The starting design is an antibody Fv directed at a bacterial DUF7689 domain-containing protein.

Target sequence: MESLVEVFGGLDYEPCGNNGLESGFEKIALYERDGRFEHAALQTSTGRWRSKMGEGPVIEHPSPESLADGMYGNPTILMRRRRG

Starting design: VH: DVQLQESGPSLVKPSQTLSLTCSVTGDSVSNTEWSWIRKFPGNRLEYMGYVFNERNIYYNPSLKSRISITRDTSKNQYYLDLNSVTTEDTATYYCANDDGEYWGQGTLVTVSA VL: DIVLTQSPATLSVTPGNSVSLSCRASQSIYIFLHWYQQKSHESPRLLIKARKKLASGIPSRFSGSGSGTDFTLSINSVETEDFGMYFCQQVILHTRTFGGGTKLEIK

Predicted structure:
Amino acid sequence: MESLVEVFGGLDYEPCGNNGLESGFEKIALYERDGRFEHAALQTSTGRWRSKMGEGPVIEHPSPESLADGMYGNPTILMRRRRG
Amino acid sequence: DVQLQESGPSLVKPSQTLSLTCSVTGDSVSNTEWSWIRKFPGNRLEYMGYVFNERNIYYNPSLKSRISITRDTSKNQYYLDLNSVTTEDTATYYCANDDGEYWGQGTLVTVSA
Amino acid sequence: DIVLTQSPATLSVTPGNSVSLSCRASQSIYIFLHWYQQKSHESPRLLIKARKKLASGIPSRFSGSGSGTDFTLSINSVETEDFGMYFCQQVILHTRTFGGGTKLEIK
């Protein structure tokens, strides 16, 4: 998890407190189980979220929490950056 | 340029509801999180919560039974309601934007019989 | 619950000298720490975002470092306008906790 947060920090992502769609921003949610990174979800321009399900399809879902307590653990970190 | 300004009573009696307004200029209340923070005597800061929209609100668990944070996008204002106050709620109350770059001037609210 | 412990509680410094202020978290907060300055009768002023990003209009003599549980605010060549209170704030998700503060005063 720590190294991945540093990677996104280097890509101009900063901490954010909520998963709402903010004009001019894009967001990521990082999932963990037992302190280990499991998955990242990306916020779309509509405020919904996209996840790559391992080798399966990319799915769209309404919130990071809609995949909580699943195979990827829980969304414990949110970060945002300005859209370029 | 973003500006925030708190308004409301400076004196509230115990057991009453403390009600404050934050007026925002230079940005829209509907664009991001809008926070309430208070500073107690002795320089201790407490984050009270935020409103983003009606389905996306956070309250500090220590306050969650007494606090309500709401907004009115047509007036570009957001509000703090704190129920059942005691003298321990005496503090300077601040409104602030999401990343803490802009703060109101603060308003001292004294809770006294 | 994340607890932030700031040390020292009070730091006396002669202008022109450099200082470091400590903020320690009870659990890892990665890079998710802000630093604020508050002078008497003023609102808090954001100094540092996300451990090390200097906020707009803040002099370059301020810098932030650290990660995980140990964070430092450094002031290179303290000026008389710098004394006052300094607070750290953890900003992981919506839980936002402040440290108890460090008072920076002129020696």

All structures and binding effects described here are computed, not measured. Binder residues carry H: (heavy chain) or L: (light chain) and are numbered sequentially along each chain, while unprefixed residues belong to the target.

The light chain lays L:Tyr30, L:Ile31 and L:Phe32 over a largely hydrophobic patch around Val5, Pro15, Ile77 and Met79. L:Leu93 rests on the strand from Thr76 to Leu78, and L:Lys49 and L:Arg51 form salt bridges with Glu14 and Glu6. The heavy chain meets the loop from Asn18 to Glu22. Each mutant is made from and compared with the reference, the best design so far.

Would you expect L:Y30A to destabilise the binder–target complex?

Prediction: Yes, the complex is likely destabilised severely. L:Tyr30 lies against Met1, Glu2, Val5 and Ile77 and hydrogen-bonds to Glu32. Alanine's methyl group can probably replace none of this, and no reliable binding mode emerges.

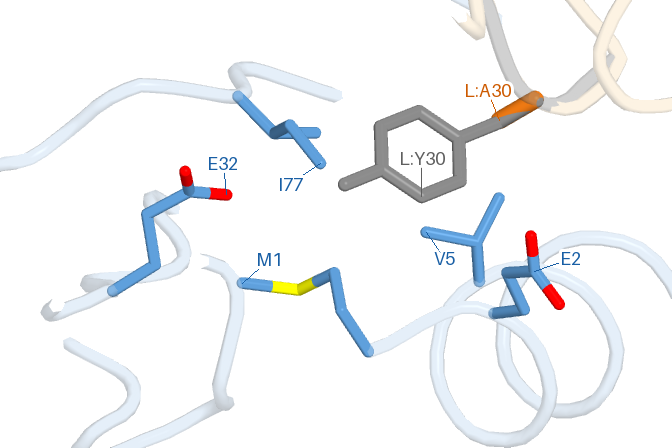
L:Y30A on the starting pose near Met1, Glu2, Val5, Glu32 and Ile77, with the old side chain gray, the new one orange and target residues blue. Here and below, any dashes link polar atoms that lie close in one sampled model; the description keeps to bonds found in a majority of the models.

Can you tell me whether H:F52I damages the interface?

Prediction: Yes, binding likely suffers. Phenylalanine covers Asn18, Gly20 and Glu22, whereas isoleucine misses Gly20, suggesting that a flat ring fits this loop better. New hydrogen bonds form to the backbones of Gly17 and Ser23, but H:Thr32 loses its bond to Glu22, and L:Tyr30 and L:Phe32 leave Val5.

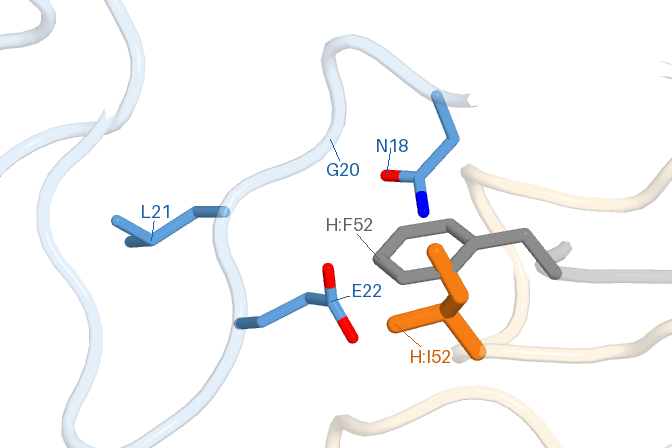
H:F52I beside Asn18, Gly20, Leu21 and Glu22.

After H:F52S, L:I92S and L:L93I, does the binder hold the target more or less avidly?

Prediction: Far less avidly, it seems, with no convincing placement. The mutant removes the ring over the Asn18 loop, reshapes the side chain on Thr76, Ile77 and Leu78, and shrinks the marginal L:Ile92. Any of these could contribute.

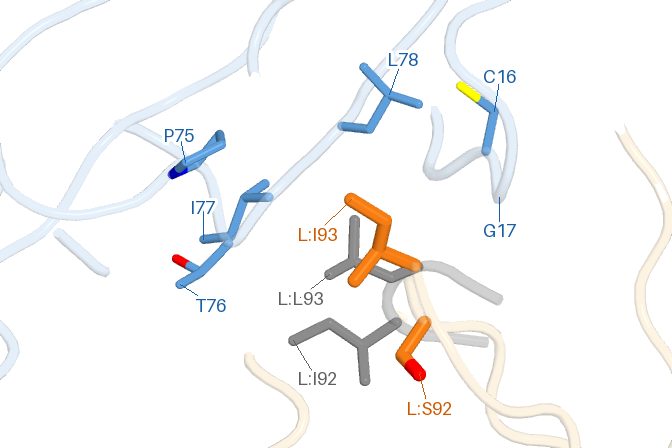
L:L93I and L:I92S near Thr76, Ile77 and Leu78.

Is binding preserved, improved or reduced following H:T32I, L:V91I and L:H94S?

Prediction: Reduced. H:Ile32 cannot hydrogen-bond to Glu22, while L:Ile91 still meets Pro15 and L:Ser94, like the histidine, only grazes Gly17. H:Asp99 gains a salt bridge with Arg80, but L:Leu93 comes off its strand. That lost packing may explain the decline, though no single substitution can be blamed.

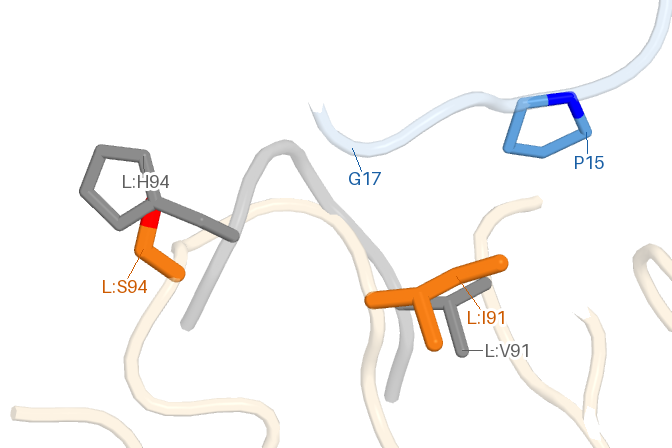
L:V91I and L:H94S near Pro15 and Gly17.

Does H:T32S cost us anything in binding?

Prediction: No cost; binding likely holds. Serine keeps a hydroxyl but gives up threonine's hydrogen bond to Glu22, while L:Lys53 gains one to the Tyr13 backbone. The reference stays.

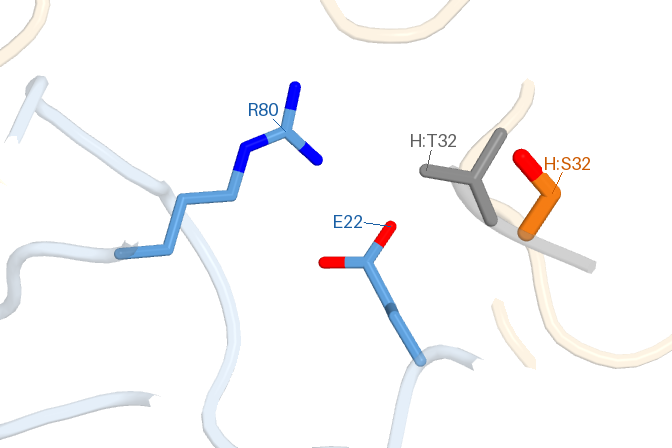
H:T32S near Glu22 and Arg80.

Is H:T32V an upgrade over the reference?

Prediction: No, it looks like a sideways move. Valine has threonine's shape without the hydroxyl and makes no lasting target contact, while H:Asn56 picks up a hydrogen bond to Asn19. Taken with the serine mutant, this suggests that the bond to Glu22 is dispensable.

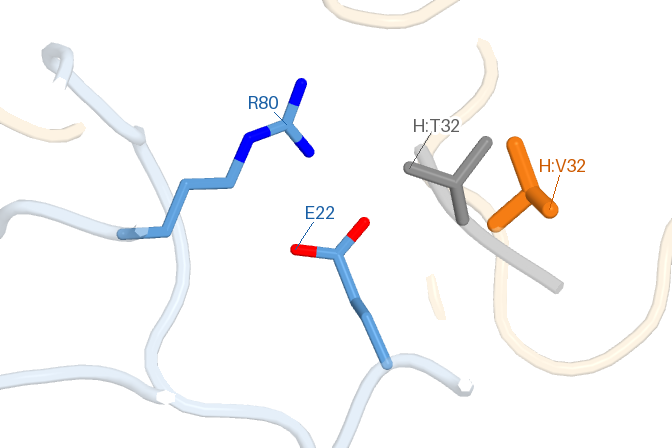
H:T32V near Glu22 and Arg80.

Would you expect H:F52N, L:Y30R and L:R51H to destabilise the complex?

Prediction: Yes, it is likely much less stable, and its arrangement becomes uncertain. Two aromatic side chains with broad contacts turn polar, and the mostly uncharged histidine is a poor replacement in the salt bridge to Glu6. Their effects cannot be separated here.

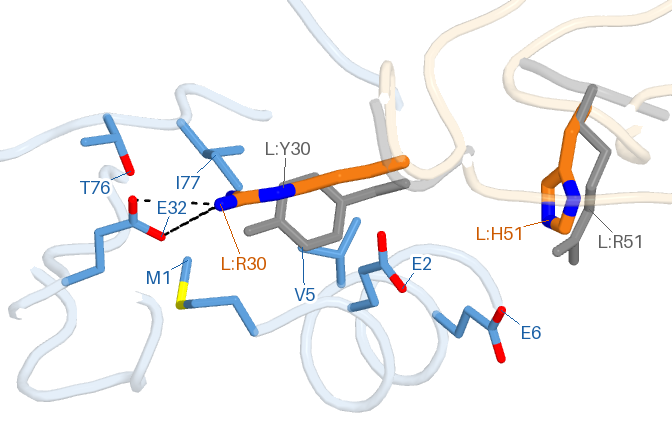
L:Y30R and L:R51H near Glu2, Val5, Glu6 and Ile77.

Could you tell me whether L:S28M damages the interface?

Prediction: No, binding likely holds. Serine only brushes Glu2, and the longer methionine settles against it. A contact with this charged residue at the rim apparently adds little, and the substitution is not kept.

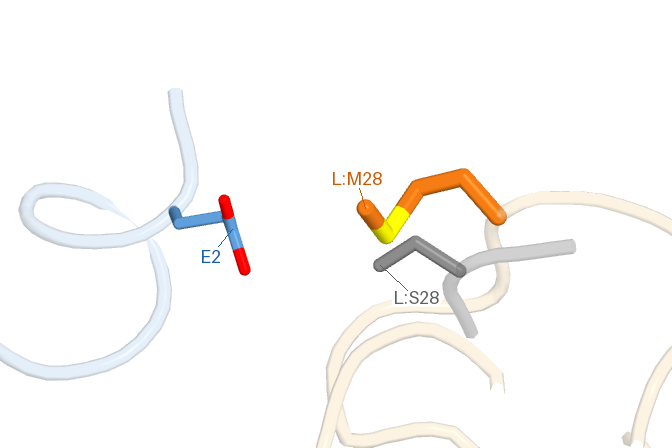
L:S28M beside Glu2.

After H:D98K, L:A50G and L:R51Y, is the target bound more or less avidly?

Prediction: Much less avidly, it seems, and no dependable pose is found. Lysine removes an acid from beside Glu22 but replaces the salt bridge to Arg80 with a potential repulsion. The mutant also gives up the Glu6 salt bridge and the methyl group on Pro15, so the cause may be shared.

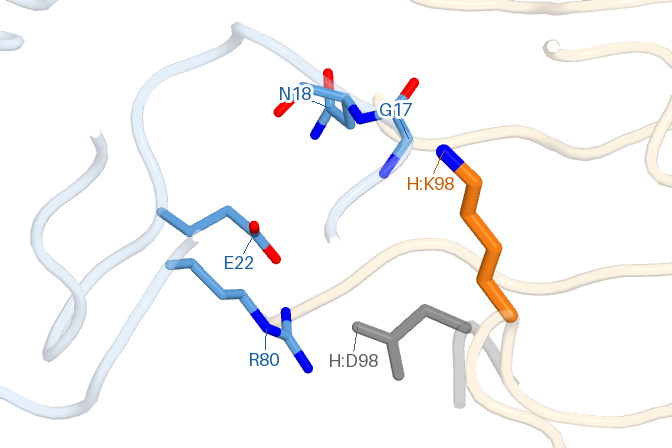
H:D98K near Gly17, Asn18, Glu22 and Arg80.

Following L:A50S, is binding preserved, improved or reduced?

Prediction: Preserved. Alanine sits against Pro15, while serine only skims Glu14 and Pro15, and H:Asn56 gains a hydrogen bond to Asn19. Either small side chain seems acceptable, and alanine stays.

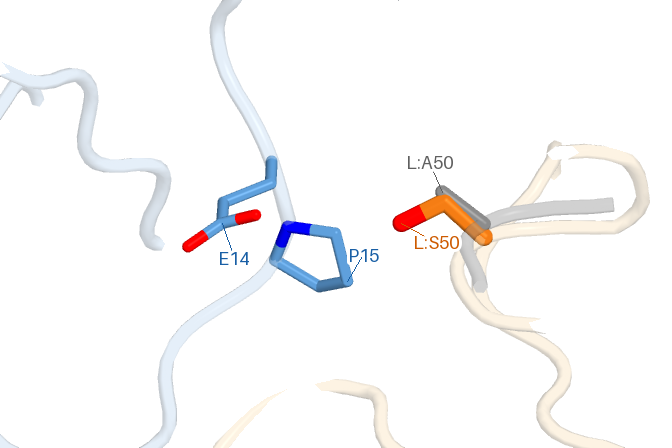
L:A50S beside Glu14 and Pro15.

Does L:Y30R alone cost us anything in binding?

Prediction: Yes, a great deal of binding is likely lost, along with any well-defined pose. Arginine might seem suited to Glu2 and Glu32, but its flexible, charged side chain probably cannot replace the ring on Met1, Val5 and Ile77. This substitution could by itself account for the outcome of the earlier mutant containing it.

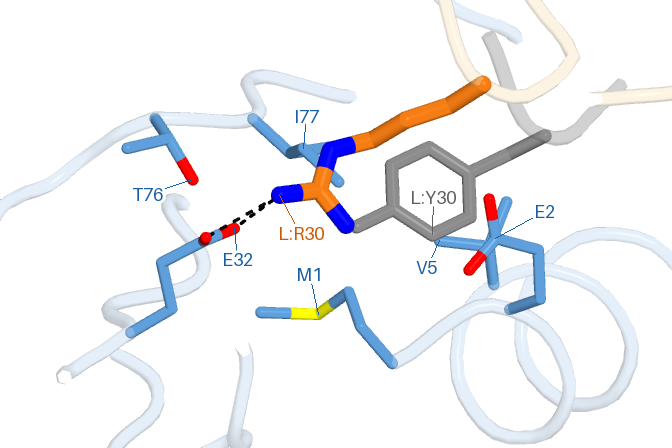
L:Y30R near Met1, Glu2, Val5, Glu32 and Ile77.

Is L:I31N an upgrade for binding?

Prediction: No, it appears to be a sideways move. Isoleucine rests on Val5, whereas asparagine hardly reaches Val5 or Glu6, and L:Phe32 also loses Val5. A salt bridge from H:Asp99 to Arg80 and a hydrogen bond from L:Ser28 to Glu2 may compensate. The starting design remains the reference.

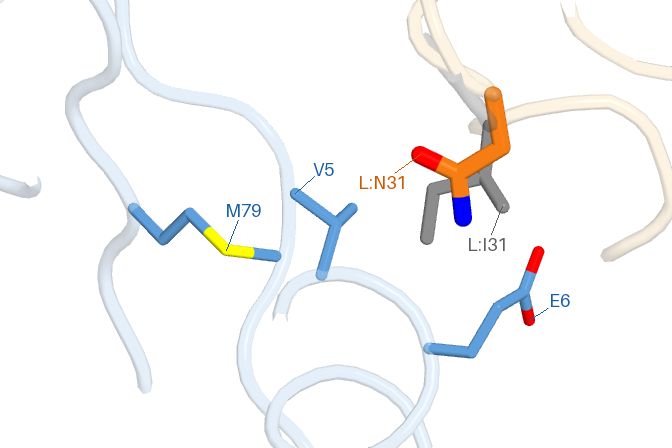
L:I31N near Val5, Glu6 and Met79.

Would you expect H:N31D to destabilise the complex?

Prediction: No, the complex is likely stabilised. Asparagine lightly touches Glu22 and Ser23, and aspartate is just as peripheral beside Leu21 and Glu22. The contacts do not explain the gain. This mutant becomes the reference.

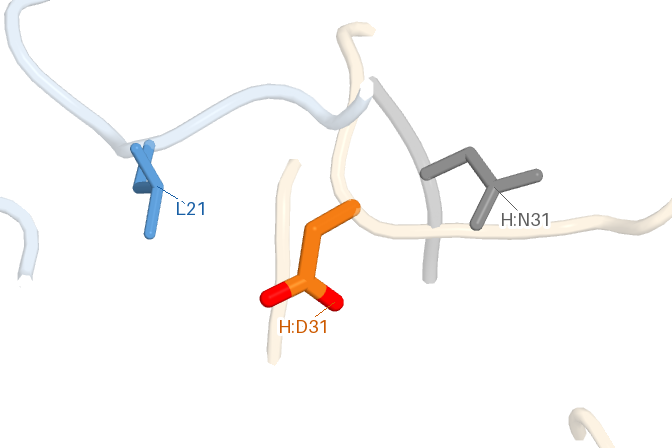
H:N31D beside Leu21.

Can you tell me whether H:Y50N, L:Y30D and L:L93M damage the interface?

Prediction: Yes, binding likely suffers badly, with no trustworthy docking. H:Tyr50 only grazes Gly17 and Asn18 in this reference, and L:Leu93 lies on Thr76 and Leu78. Replacing the ring of L:Tyr30 with an acid near Glu2 and Glu32 is a plausible culprit, but it is not tested alone.

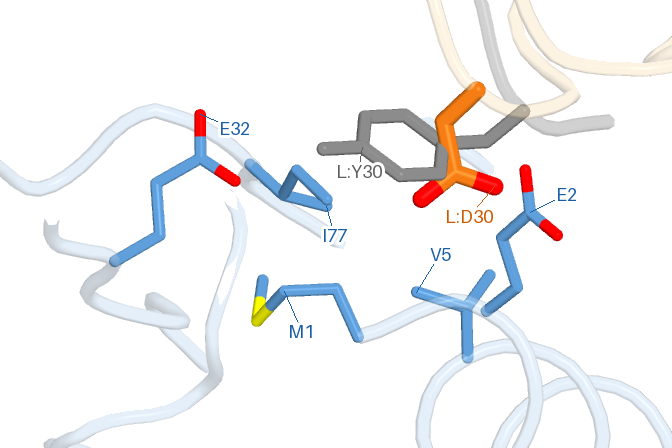
L:Y30D near Met1, Glu2, Val5, Glu32 and Ile77.

After H:D98N, L:I31F and L:R96W, does the binder hold the target more or less avidly?

Prediction: More avidly, it seems. Where isoleucine reaches only Val5, L:Phe31 spreads over Val5, Glu6, Gly9, Pro15 and Met79. L:Trp96 lies against Gly17, which arginine scarcely meets, and glycine's lack of a side chain may let the ring come close. H:Asn98 loses the Arg80 salt bridge but also the like-charge encounter with Glu22. The credit belongs to the set, and all three join H:N31D in the reference.

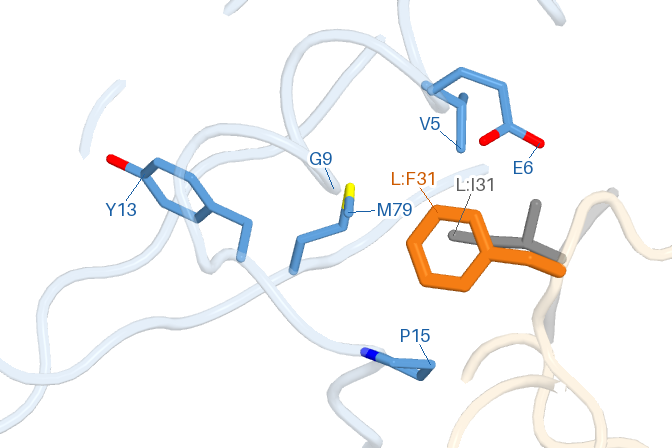
L:I31F near Val5, Glu6, Gly9, Pro15 and Met79.

Is binding preserved, improved or reduced following H:D31V, L:F31R and L:F32W?

Prediction: Sharply reduced, leaving the binder's position unresolved. The mutant drops the peripheral aspartate, puts a charge where L:Phe31 covers hydrophobic surface, and enlarges the ring that meets Val5, Pro15, Ile77 and Met79. Lost packing and crowding are both possible, and neither is isolated.

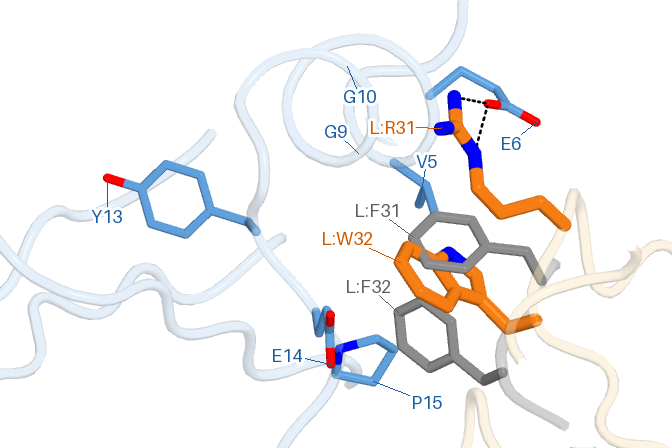
L:F32W and L:F31R near Val5, Glu6, Gly9 and Pro15.

Does H:E33A cost us anything in binding?

Prediction: No, it likely gains binding. Glutamate hydrogen-bonds to the side chain and backbone of Asn18, whereas alanine simply nestles against it. H:Asn98 now bonds to Asn18, and H:Asn56 switches from Asn18 to Asn19. Perhaps neutral partners serve this loop without the cost of burying a charge. The substitution is carried into the reference.

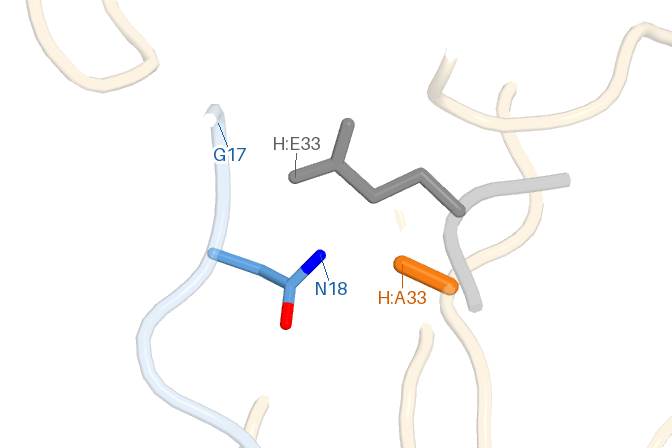
H:E33A beside Gly17 and Asn18.

Is L:Y30H an upgrade over the reference?

Prediction: No, it is likely a sideways move and is not kept. Tyrosine, which in this reference no longer bonds to Glu32, covers Met1, Glu2, Val5 and Ile77. Histidine retains Glu2 and Val5 and adds a hydrogen bond to Glu2. Set against alanine and arginine, this suggests that an aromatic ring is what matters.

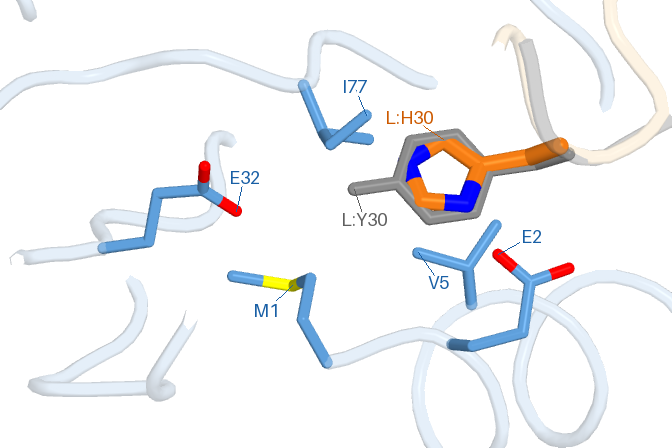
L:Y30H near Met1, Glu2, Val5, Glu32 and Ile77.

The best design overall carries H:N31D, H:E33A, H:D98N, L:I31F and L:R96W. It is predicted to bind far better than the starting design, with a confidently modelled interface.

Final design: VH: DVQLQESGPSLVKPSQTLSLTCSVTGDSVSDTAWSWIRKFPGNRLEYMGYVFNERNIYYNPSLKSRISITRDTSKNQYYLDLNSVTTEDTATYYCANNDGEYWGQGTLVTVSA VL: DIVLTQSPATLSVTPGNSVSLSCRASQSIYFFLHWYQQKSHESPRLLIKARKKLASGIPSRFSGSGSGTDFTLSINSVETEDFGMYFCQQVILHTWTFGGGTKLEIK

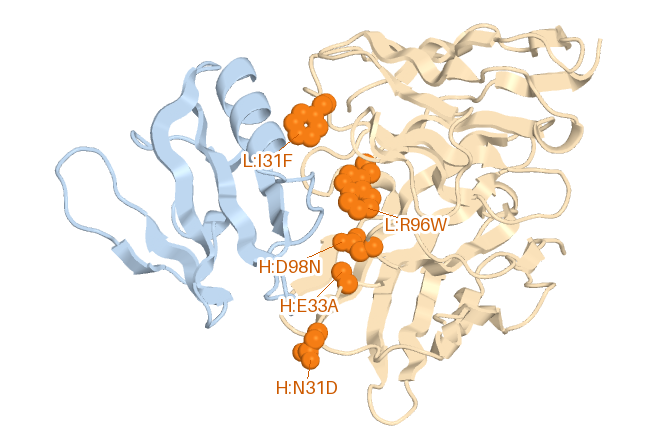
The whole final complex, with the target pale blue, the binder pale orange and side chains that differ from the start as orange spheres.

What does this target want from a binder?

The predictions favor aromatic cover for the patch around Val5, Pro15, Ile77 and Met79. That means tyrosine or histidine at L:30, backed by phenylalanines at L:31 and L:32, with L:Leu93 lying along the neighbouring strand. On the loop from Gly17 to Glu22, they favor a ring at H:52, a small uncharged side chain at H:33 and, for unclear reasons, aspartate at H:31. H:Asn98 and L:Trp96 are supported only together with L:Phe31. The best design also has salt bridges from L:Arg51 to Glu6 and from H:Asp99 to Arg80, though neither is tested alone.

H:32, L:28 and L:50 tolerate the single substitutions tried, with no predicted gain. The changes to avoid are shrinking L:30 to alanine, giving it a charge, trading H:Phe52 for a branched aliphatic side chain, and altering several packing residues in ways that strip out their rings.